# Antibody Fv variants against an MBL fold metallo-hydrolase

The binder, an antibody Fv, covered a surface of loops and helices on an MBL fold metallo-hydrolase from Enterobacteriaceae. This surface combined an acidic loop, an adjoining nonpolar patch and one face of a helix. All structures and binding outcomes described here were computed, and none came from an assay.

Target sequence: MTKATFTGCQFINNGIGIVASGDVQLEAHDTLFQGNGKAVLIDSGIPEELAPLFKEGVDINKVRQLIEETRHTPEPQPEKIAQKLWKSGLSSWIANGANTVTVATAIIEFVKFLAR

Starting design: VH: QVQLQQSGPRLVRPSQTLSLTCAISGDSINTMFQDWSWIRQSPSRGLEWLGRTIYTFAFFNDYAVSVKSRITVNPDTSRNQFTLQLNSVTPEDTALYYCARRDLGFEGGAFDYWGQGTLVTVSS VL: QSALTQPASVSGSPGQSITISCTGTSSNIGSTNRVSWYQQHPDKAPKVLLYDVSKRPSGVSSRFSGSKSGNTASLTISGLQAEDQADYHCSSYAKGRQIVFGGGTKLTVL

Residues were numbered sequentially along each chain, not by an antibody scheme. Binder residues carry the label VH (heavy chain) or VL (light chain), and unlabelled residues belong to the target.

In the starting model, Glu48 of the acidic loop formed salt bridges with VH Arg52, VH Arg102 and VL Arg34, the last of which also paired with Glu49. Pro52 and Leu53 formed the nonpolar patch, which lay against CDR-H2. The helix presented Thr105, Ala106, Glu109 and Phe110 to CDR-H1 and CDR-H2.

(1) With VH F57I, the binder was predicted to engage the target about as well as the starting design. In CDR-H2, VH Phe57 had rested on Thr105, Ala106 and Glu109 of the helix. Isoleucine kept Ala106 and exchanged the others for Thr102, apparently an even trade. Elsewhere, VH Phe106 met Arg116, and VL Lys55 approached the like-charged Lys38. The starting design was retained.

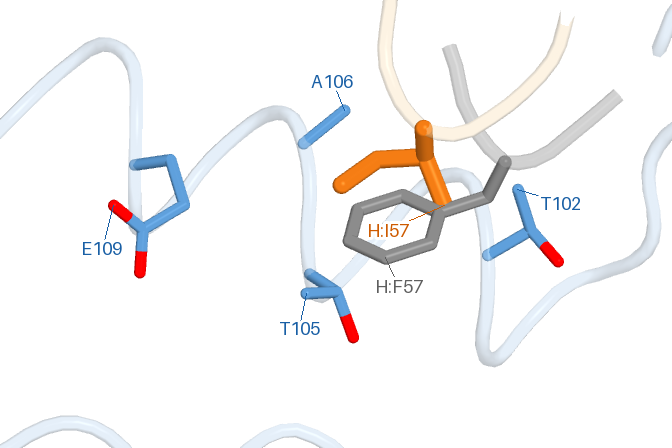
VH F57I is shown beside Thr102, Thr105, Ala106 and Glu109, with the old side chain gray, the new one orange and target residues blue. Here and below, any dashes link polar atoms that lie close in one sampled model; the text follows the consensus of the predictions, so the two can differ.

(2) When VL Y93S and VL R97F were introduced, predicted binding weakened sharply. Both positions lay in CDR-L3, where VL Tyr93 had packed against Glu48 and VL Arg97 against Ala51 and Pro52. The mutant could not be placed reliably on the target. Losing an aromatic ring and a positive charge near an acidic loop may have been responsible, although the effects were not separated. Neither mutation was kept.

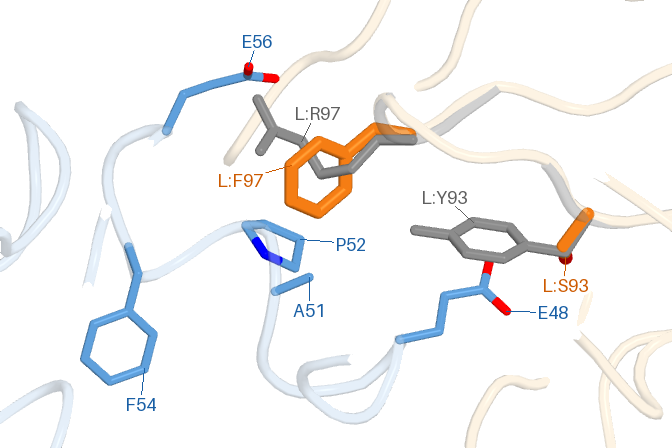
VL Y93S and VL R97F are laid onto the earlier design's pose, near Glu48, Ala51 and Pro52.

(3) The computed effect of VH F33S with VH T56V, judged against the starting design, was a large reduction in binding. VH Phe33 in CDR-H1 had spanned Glu49 in the loop and Glu109 and Phe110 in the helix, while VH Thr56 in CDR-H2 had touched Leu53. No dependable binding geometry emerged, and the pair was dropped. Because valine resembles threonine in size, loss of the bridging ring seemed the likelier cause, but this mutant did not isolate it.

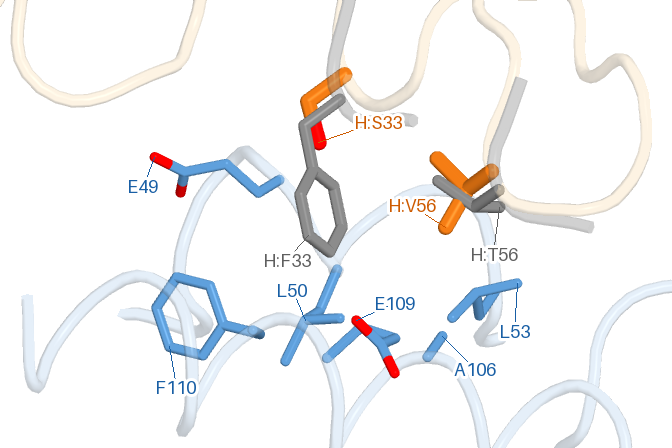
VH F33S and VH T56V are shown with Glu49, Leu53, Glu109 and Phe110.

(4) The VH F57L mutant was predicted to bind more strongly than the starting design. Like isoleucine, leucine gave up Glu109 and reached Thr102, but it held both Thr105 and Ala106. Its branch lies farther from the backbone than that of isoleucine, which may have suited these small helix residues better than either isoleucine or a rigid ring. This mutant became the best design so far.

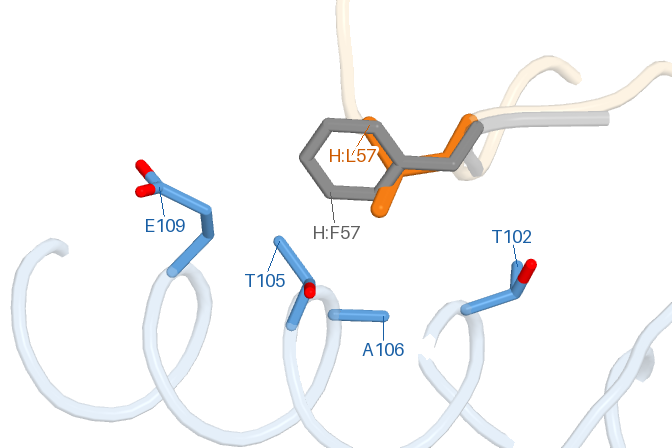
VH F57L is shown against Thr102, Thr105, Ala106 and Glu109.

(5) Once the binder took on VH F33N and VH F60H, its engagement was expected to be severely impaired. In the best design so far, VH Phe33 lay among Glu49, Leu50, Glu109 and Phe110, and VH Phe60 of CDR-H2 covered Pro52 and Leu53. The mutant's position on the target was uncertain, so its contacts could not be read. Both replacements were smaller and more polar, and probably matched these partly nonpolar surfaces poorly. They were discarded.

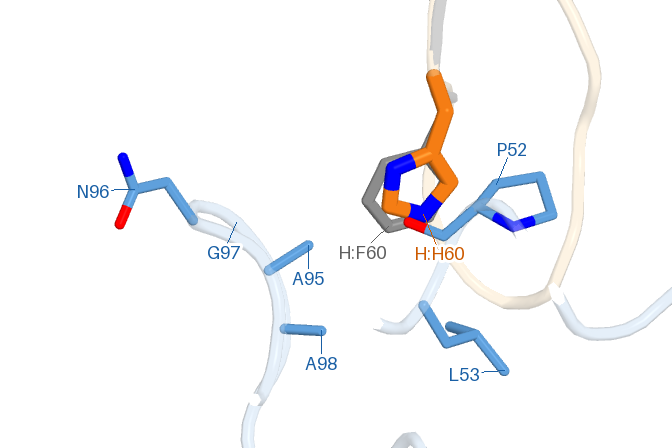
VH F60H is laid onto the earlier design's pose, beside Pro52, Leu53 and the loop from Ala95 to Ala98.

(6) Introducing VH M32I and VL S31Y improved predicted binding over the best design so far. In CDR-H1, VH Ile32 kept the methionine's contact with Glu109 and added Phe113. In CDR-L1, VL Ser31 had by this stage only grazed Ser44, whereas tyrosine made the backbone hydrogen bond to it seen in the starting model. VH Thr56 also settled against Leu53, and VL Arg34 against Glu48. A closer fit at both edges of the site plausibly helped, though neither mutation could be credited alone. Both were carried forward.

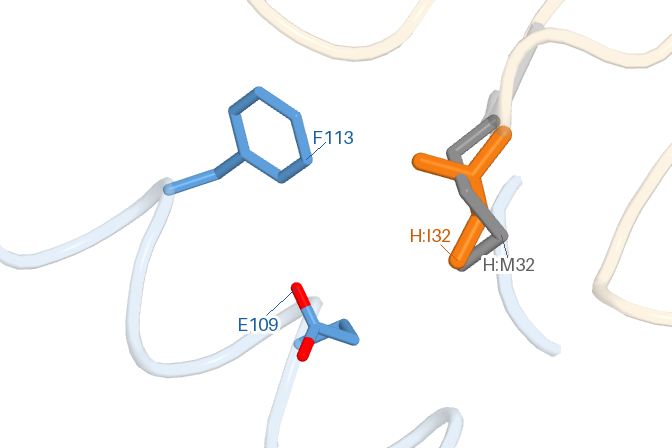
VH M32I is shown with Glu109 and Phe113.

(7) Judged against the best design so far, VH F60S with VL Y31S reduced modelled binding. Where VH Phe60 had covered Pro52 and Leu53, serine only brushed Pro52. VL Ser31 lost the hydrogen bond to Ser44 and made no consistent contact. Uncovering the nonpolar patch, releasing Ser44, or both could have accounted for the decline. The pair was not adopted.

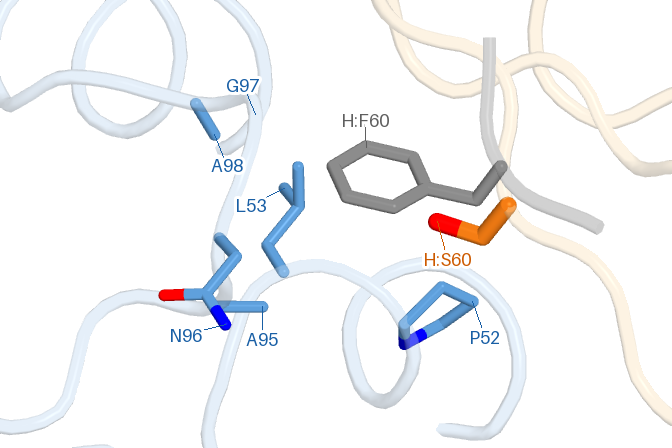
VH F60S is shown near Pro52, Leu53 and the loop from Ala95 to Ala98.

(8) For the mutant carrying VH G105P and VH F106V, computed binding was stronger than that of the best design so far. In CDR-H3, VH Gly105 had made only glancing contact with Glu49 and Phe113, and proline packed against both. VH Val106 gave up the phenylalanine's contact with Arg116 without finding a steady partner, and VH Ile32 lost Phe113. Proline adds nonpolar surface and restricts the backbone, which may have outweighed those losses, although its contribution was not isolated. Both mutations were kept.

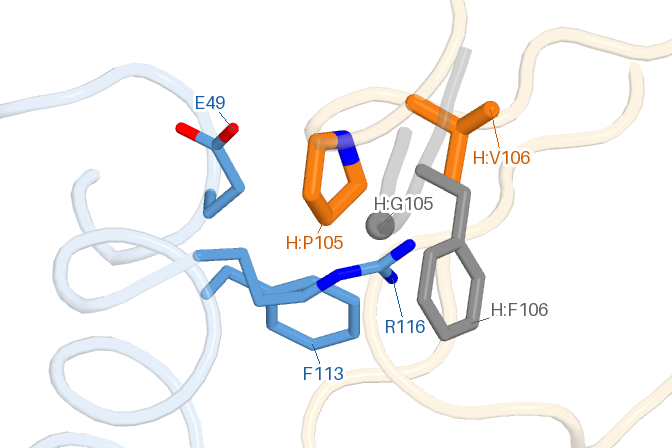
VH G105P and VH F106V are shown with Glu49, Phe113 and Arg116.

(9) With VL G30H, engagement was predicted to remain about level with the best design so far. VL Gly30 in CDR-L1 had scarcely reached Asp23, and histidine formed no lasting contact with the target. The position appeared too peripheral for the added side chain to matter, and glycine was retained.

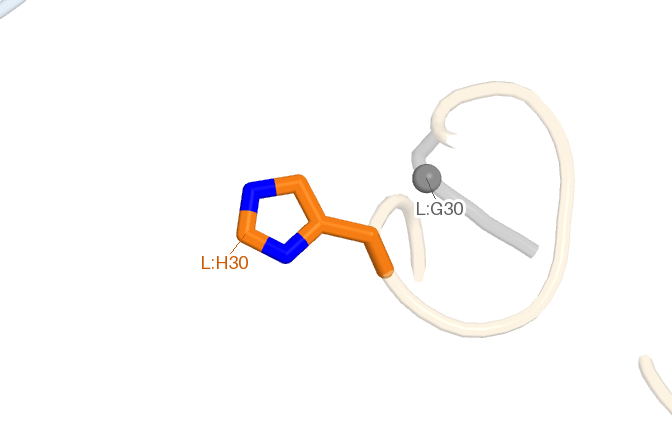
VL G30H is shown with no target residue close enough to be drawn.

(10) When VH P105L was introduced, modelled binding fell below that of the best design so far. Leucine still lay against Glu49 and Phe113, but VH Phe33 lost its packing with Phe113, as did VL Tyr31 with Ser44. Nonpolar contact alone therefore seemed insufficient at this position, and the compact, constrained proline may have helped seat the rest of the interface. Proline stayed.

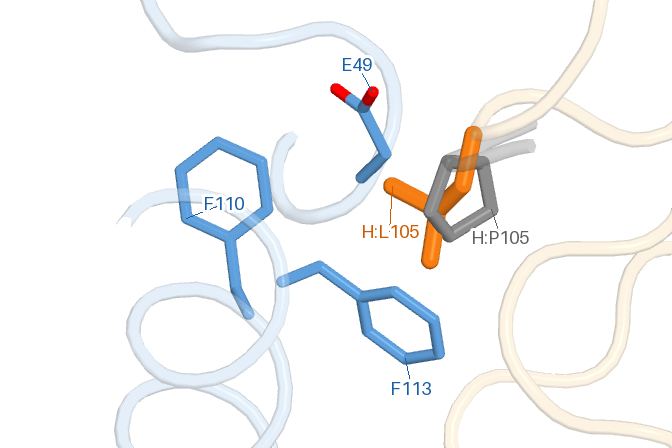
VH P105L is shown beside Glu49, Phe110 and Phe113.

(11) The predicted effect of VH F60L with VL Y31G was a large loss of binding relative to the best design so far. VH Leu60 preserved the contacts with Pro52 and Leu53 and added Gly97. VL Gly31 kept the backbone hydrogen bond to Ser44 but no longer packed against it, while VL Arg97 gained a hydrogen bond to the backbone of Phe54. These modest changes did not explain the size of the loss, though the removal of aromatic surface or the flexibility of glycine may have contributed. Both mutations were set aside.

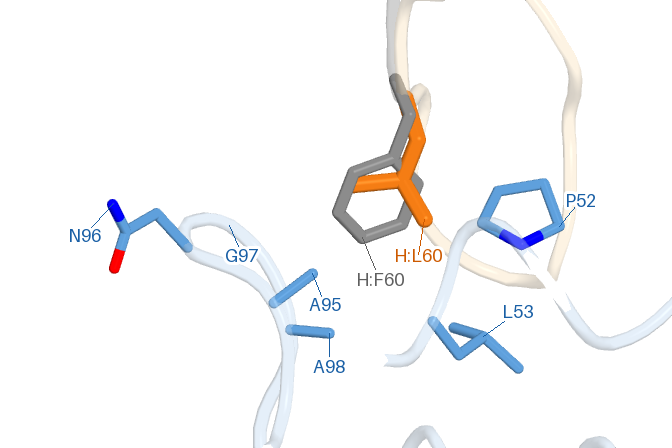
VH F60L is shown with Pro52, Leu53 and Gly97.

(12) The mutant combining VH I54L and VH P105G was expected to bind far more weakly than the best design so far. In CDR-H2, VH Leu54 touched Pro52 as isoleucine had. VH Gly105 lost the proline's packing against Glu49 and Phe113 and merely skimmed Phe113 and Arg116. New contacts of VH Ile32 with Phe113 and VL Asn33 with Asp23 evidently did not compensate. A looser CDR-H3 was a plausible cause, perhaps compounded by altered branching beside Pro52. Neither mutation was retained.

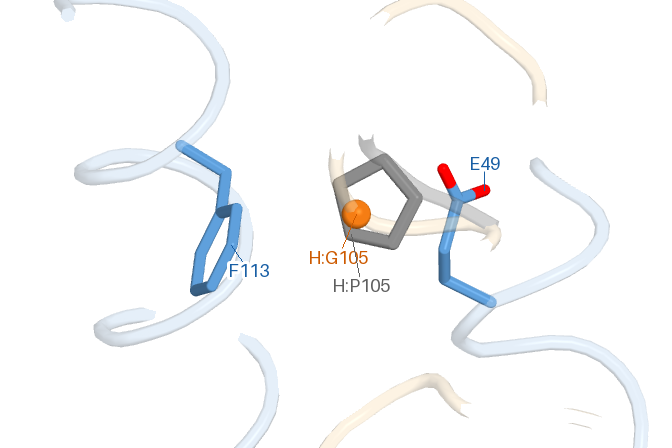
VH P105G is shown with Glu49 and Phe113.

(13) With VH F33N and VL R34K in the binder, predicted engagement was greatly impaired. In the best design so far, VH Phe33 contacted Glu49, Leu50, Glu109, Phe110 and Phe113, and VL Arg34 of CDR-L1 formed salt bridges with Glu48 and Glu49. The mutant yielded no trustworthy model of the complex and was dropped. Lysine keeps the charge but lacks the broad guanidinium group that can span neighboring carboxylates. Its cost remained unknown, however, because mutant 5 also carried VH F33N and had fared similarly.

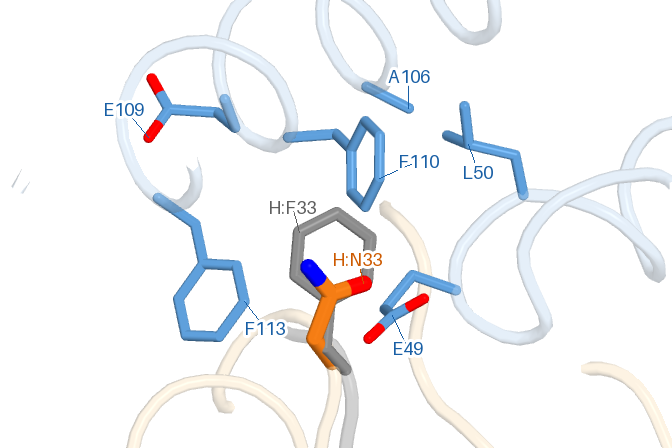
VH F33N is shown among Glu49, Leu50, Glu109, Phe110 and Phe113.

(14) Introducing VH I32M and VL Y31S into the best design so far weakened computed binding markedly. VH Met32 kept Glu109 and added Ala106, and VH Leu57 regained a contact with Thr102 that had lapsed. VL Ser31, however, lost the tyrosine's hydrogen bond and packing at Ser44, leaving only a faint contact. This reversal of mutant 6 supported keeping VH Ile32 and VL Tyr31. The contacts pointed toward the tyrosine as the greater loss, without establishing it.

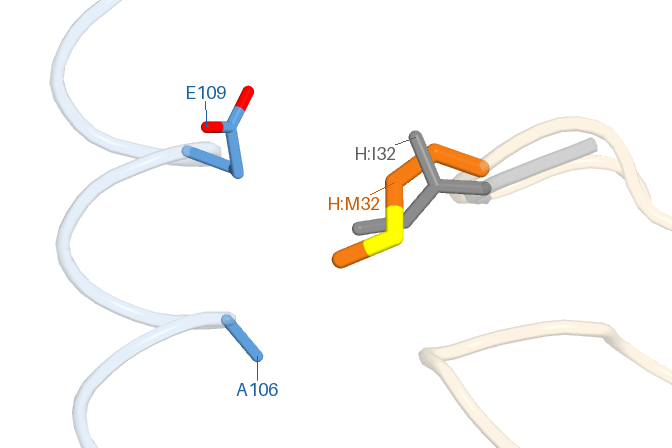
VH I32M is shown beside Ala106 and Glu109.

(15) Against the best design so far, the modelled effect of VH L104V with VL T32I was a steep reduction in binding. VH Val104 in CDR-H3 lay against Glu48 and Glu49 as leucine had, and VL Ile32 in CDR-L1 was as marginal to Ser44 as threonine. The contacts thus offered no explanation. A shorter reach over the acidic loop or the loss of a hydroxyl group might have mattered. The pair was discarded.

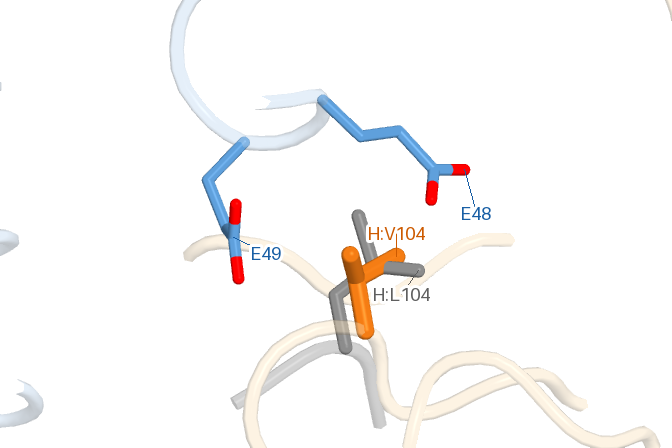
VH L104V is shown with Glu48 and Glu49.

(16) Predicted binding of the VH F33M mutant was much weaker than that of the best design so far. Methionine maintained contact with Glu49, Phe110 and Phe113 but lost Leu50 and Glu109, while VH Ile32 picked up Phe113. As a single mutation, it showed that even a large nonpolar substitute fell short here. Together with the serine and asparagine mutants, this suggested that a broad, flat ring was needed between loop and helix. Phenylalanine was kept.

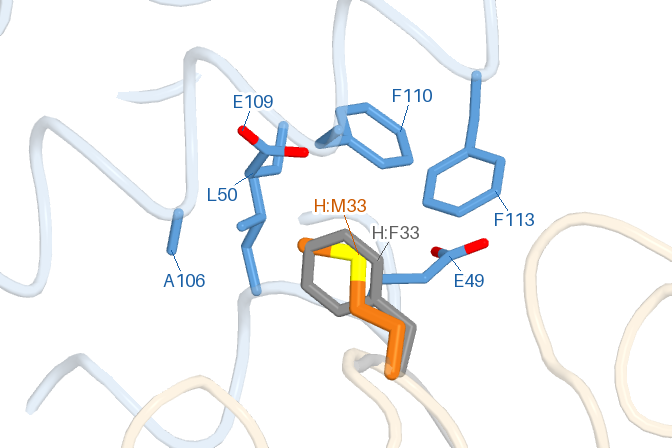
VH F33M is shown among Glu49, Leu50, Glu109, Phe110 and Phe113.

(17) When the binder took on VH T56L and VH P105G, its engagement was expected to fall below that of the best design so far. VH Leu56 added Pro52 to the threonine's contact with Leu53, and VH Phe60 reached Gly97 and Ala98. However, VH Ile54 lost Pro52, VH Phe33 lost Leu50, and VH Gly105 again only brushed Phe113 and Arg116. The leucine may have redistributed packing more than it added any, while the decline was consistent with the other mutants that replaced the proline. Neither mutation was adopted.

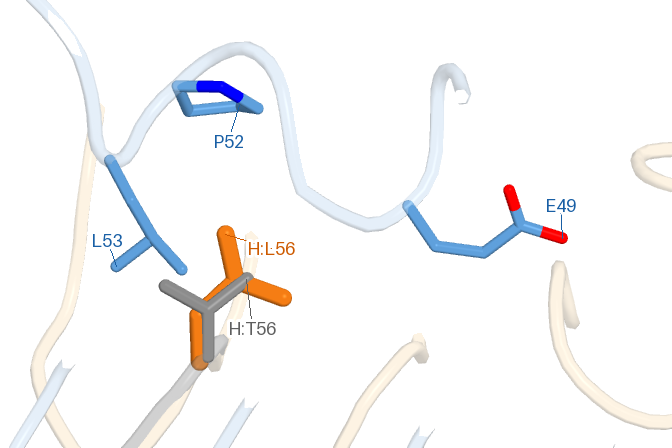
VH T56L is shown near Glu49, Pro52 and Leu53.

The best design overall was mutant 8, which carried VH M32I, VH F57L, VH G105P, VH F106V and VL S31Y. It ranked far above the starting design in predicted binding, and its interface was modelled with confidence.

Final design: VH: QVQLQQSGPRLVRPSQTLSLTCAISGDSINTIFQDWSWIRQSPSRGLEWLGRTIYTLAFFNDYAVSVKSRITVNPDTSRNQFTLQLNSVTPEDTALYYCARRDLPVEGGAFDYWGQGTLVTVSS VL: QSALTQPASVSGSPGQSITISCTGTSSNIGYTNRVSWYQQHPDKAPKVLLYDVSKRPSGVSSRFSGSKSGNTASLTISGLQAEDQADYHCSSYAKGRQIVFGGGTKLTVL

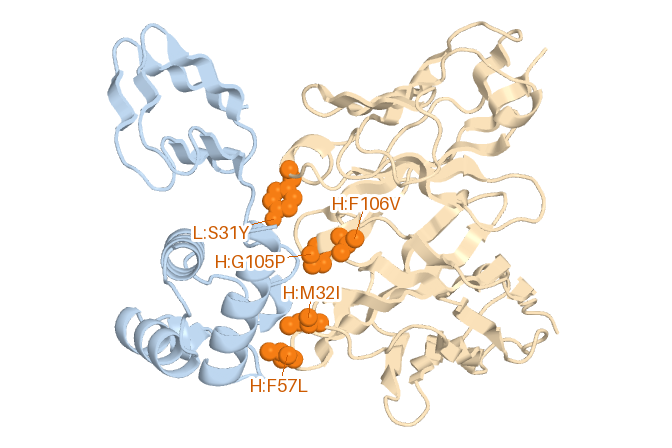
The whole final complex is shown with the target pale blue, the binder pale orange and the side chains that differ from the start as orange spheres.

Overall, the predictions favored a binder that surrounded the acidic loop with positive charge and fitted nonpolar side chains closely on either side. VH Arg52, VH Arg102 and VL Arg34 supplied the charge, with VH Leu104 and VL Tyr93 packed alongside, although none was varied alone. VH Asp35 remained near the like-charged Glu48 and was untested. The clearest preferences, supported by single mutations, were for an aromatic ring at VH 33 between loop and helix, leucine at VH 57 against Thr105 and Ala106, and proline at VH 105 against Glu49 and Phe113. Paired mutations gave more tentative support to phenylalanine at VH 60 over Pro52 and Leu53, isoleucine at VH 32 beside Glu109, and tyrosine at VL 31 beside Ser44.

The predictions disfavored replacing these aromatic residues with small, polar or flexible ones, or giving up the CDR-H3 proline. Even conservative exchanges near the acidic loop and nonpolar patch warranted caution, since several mutants kept nearly the same target neighbors yet were predicted to bind far more weakly.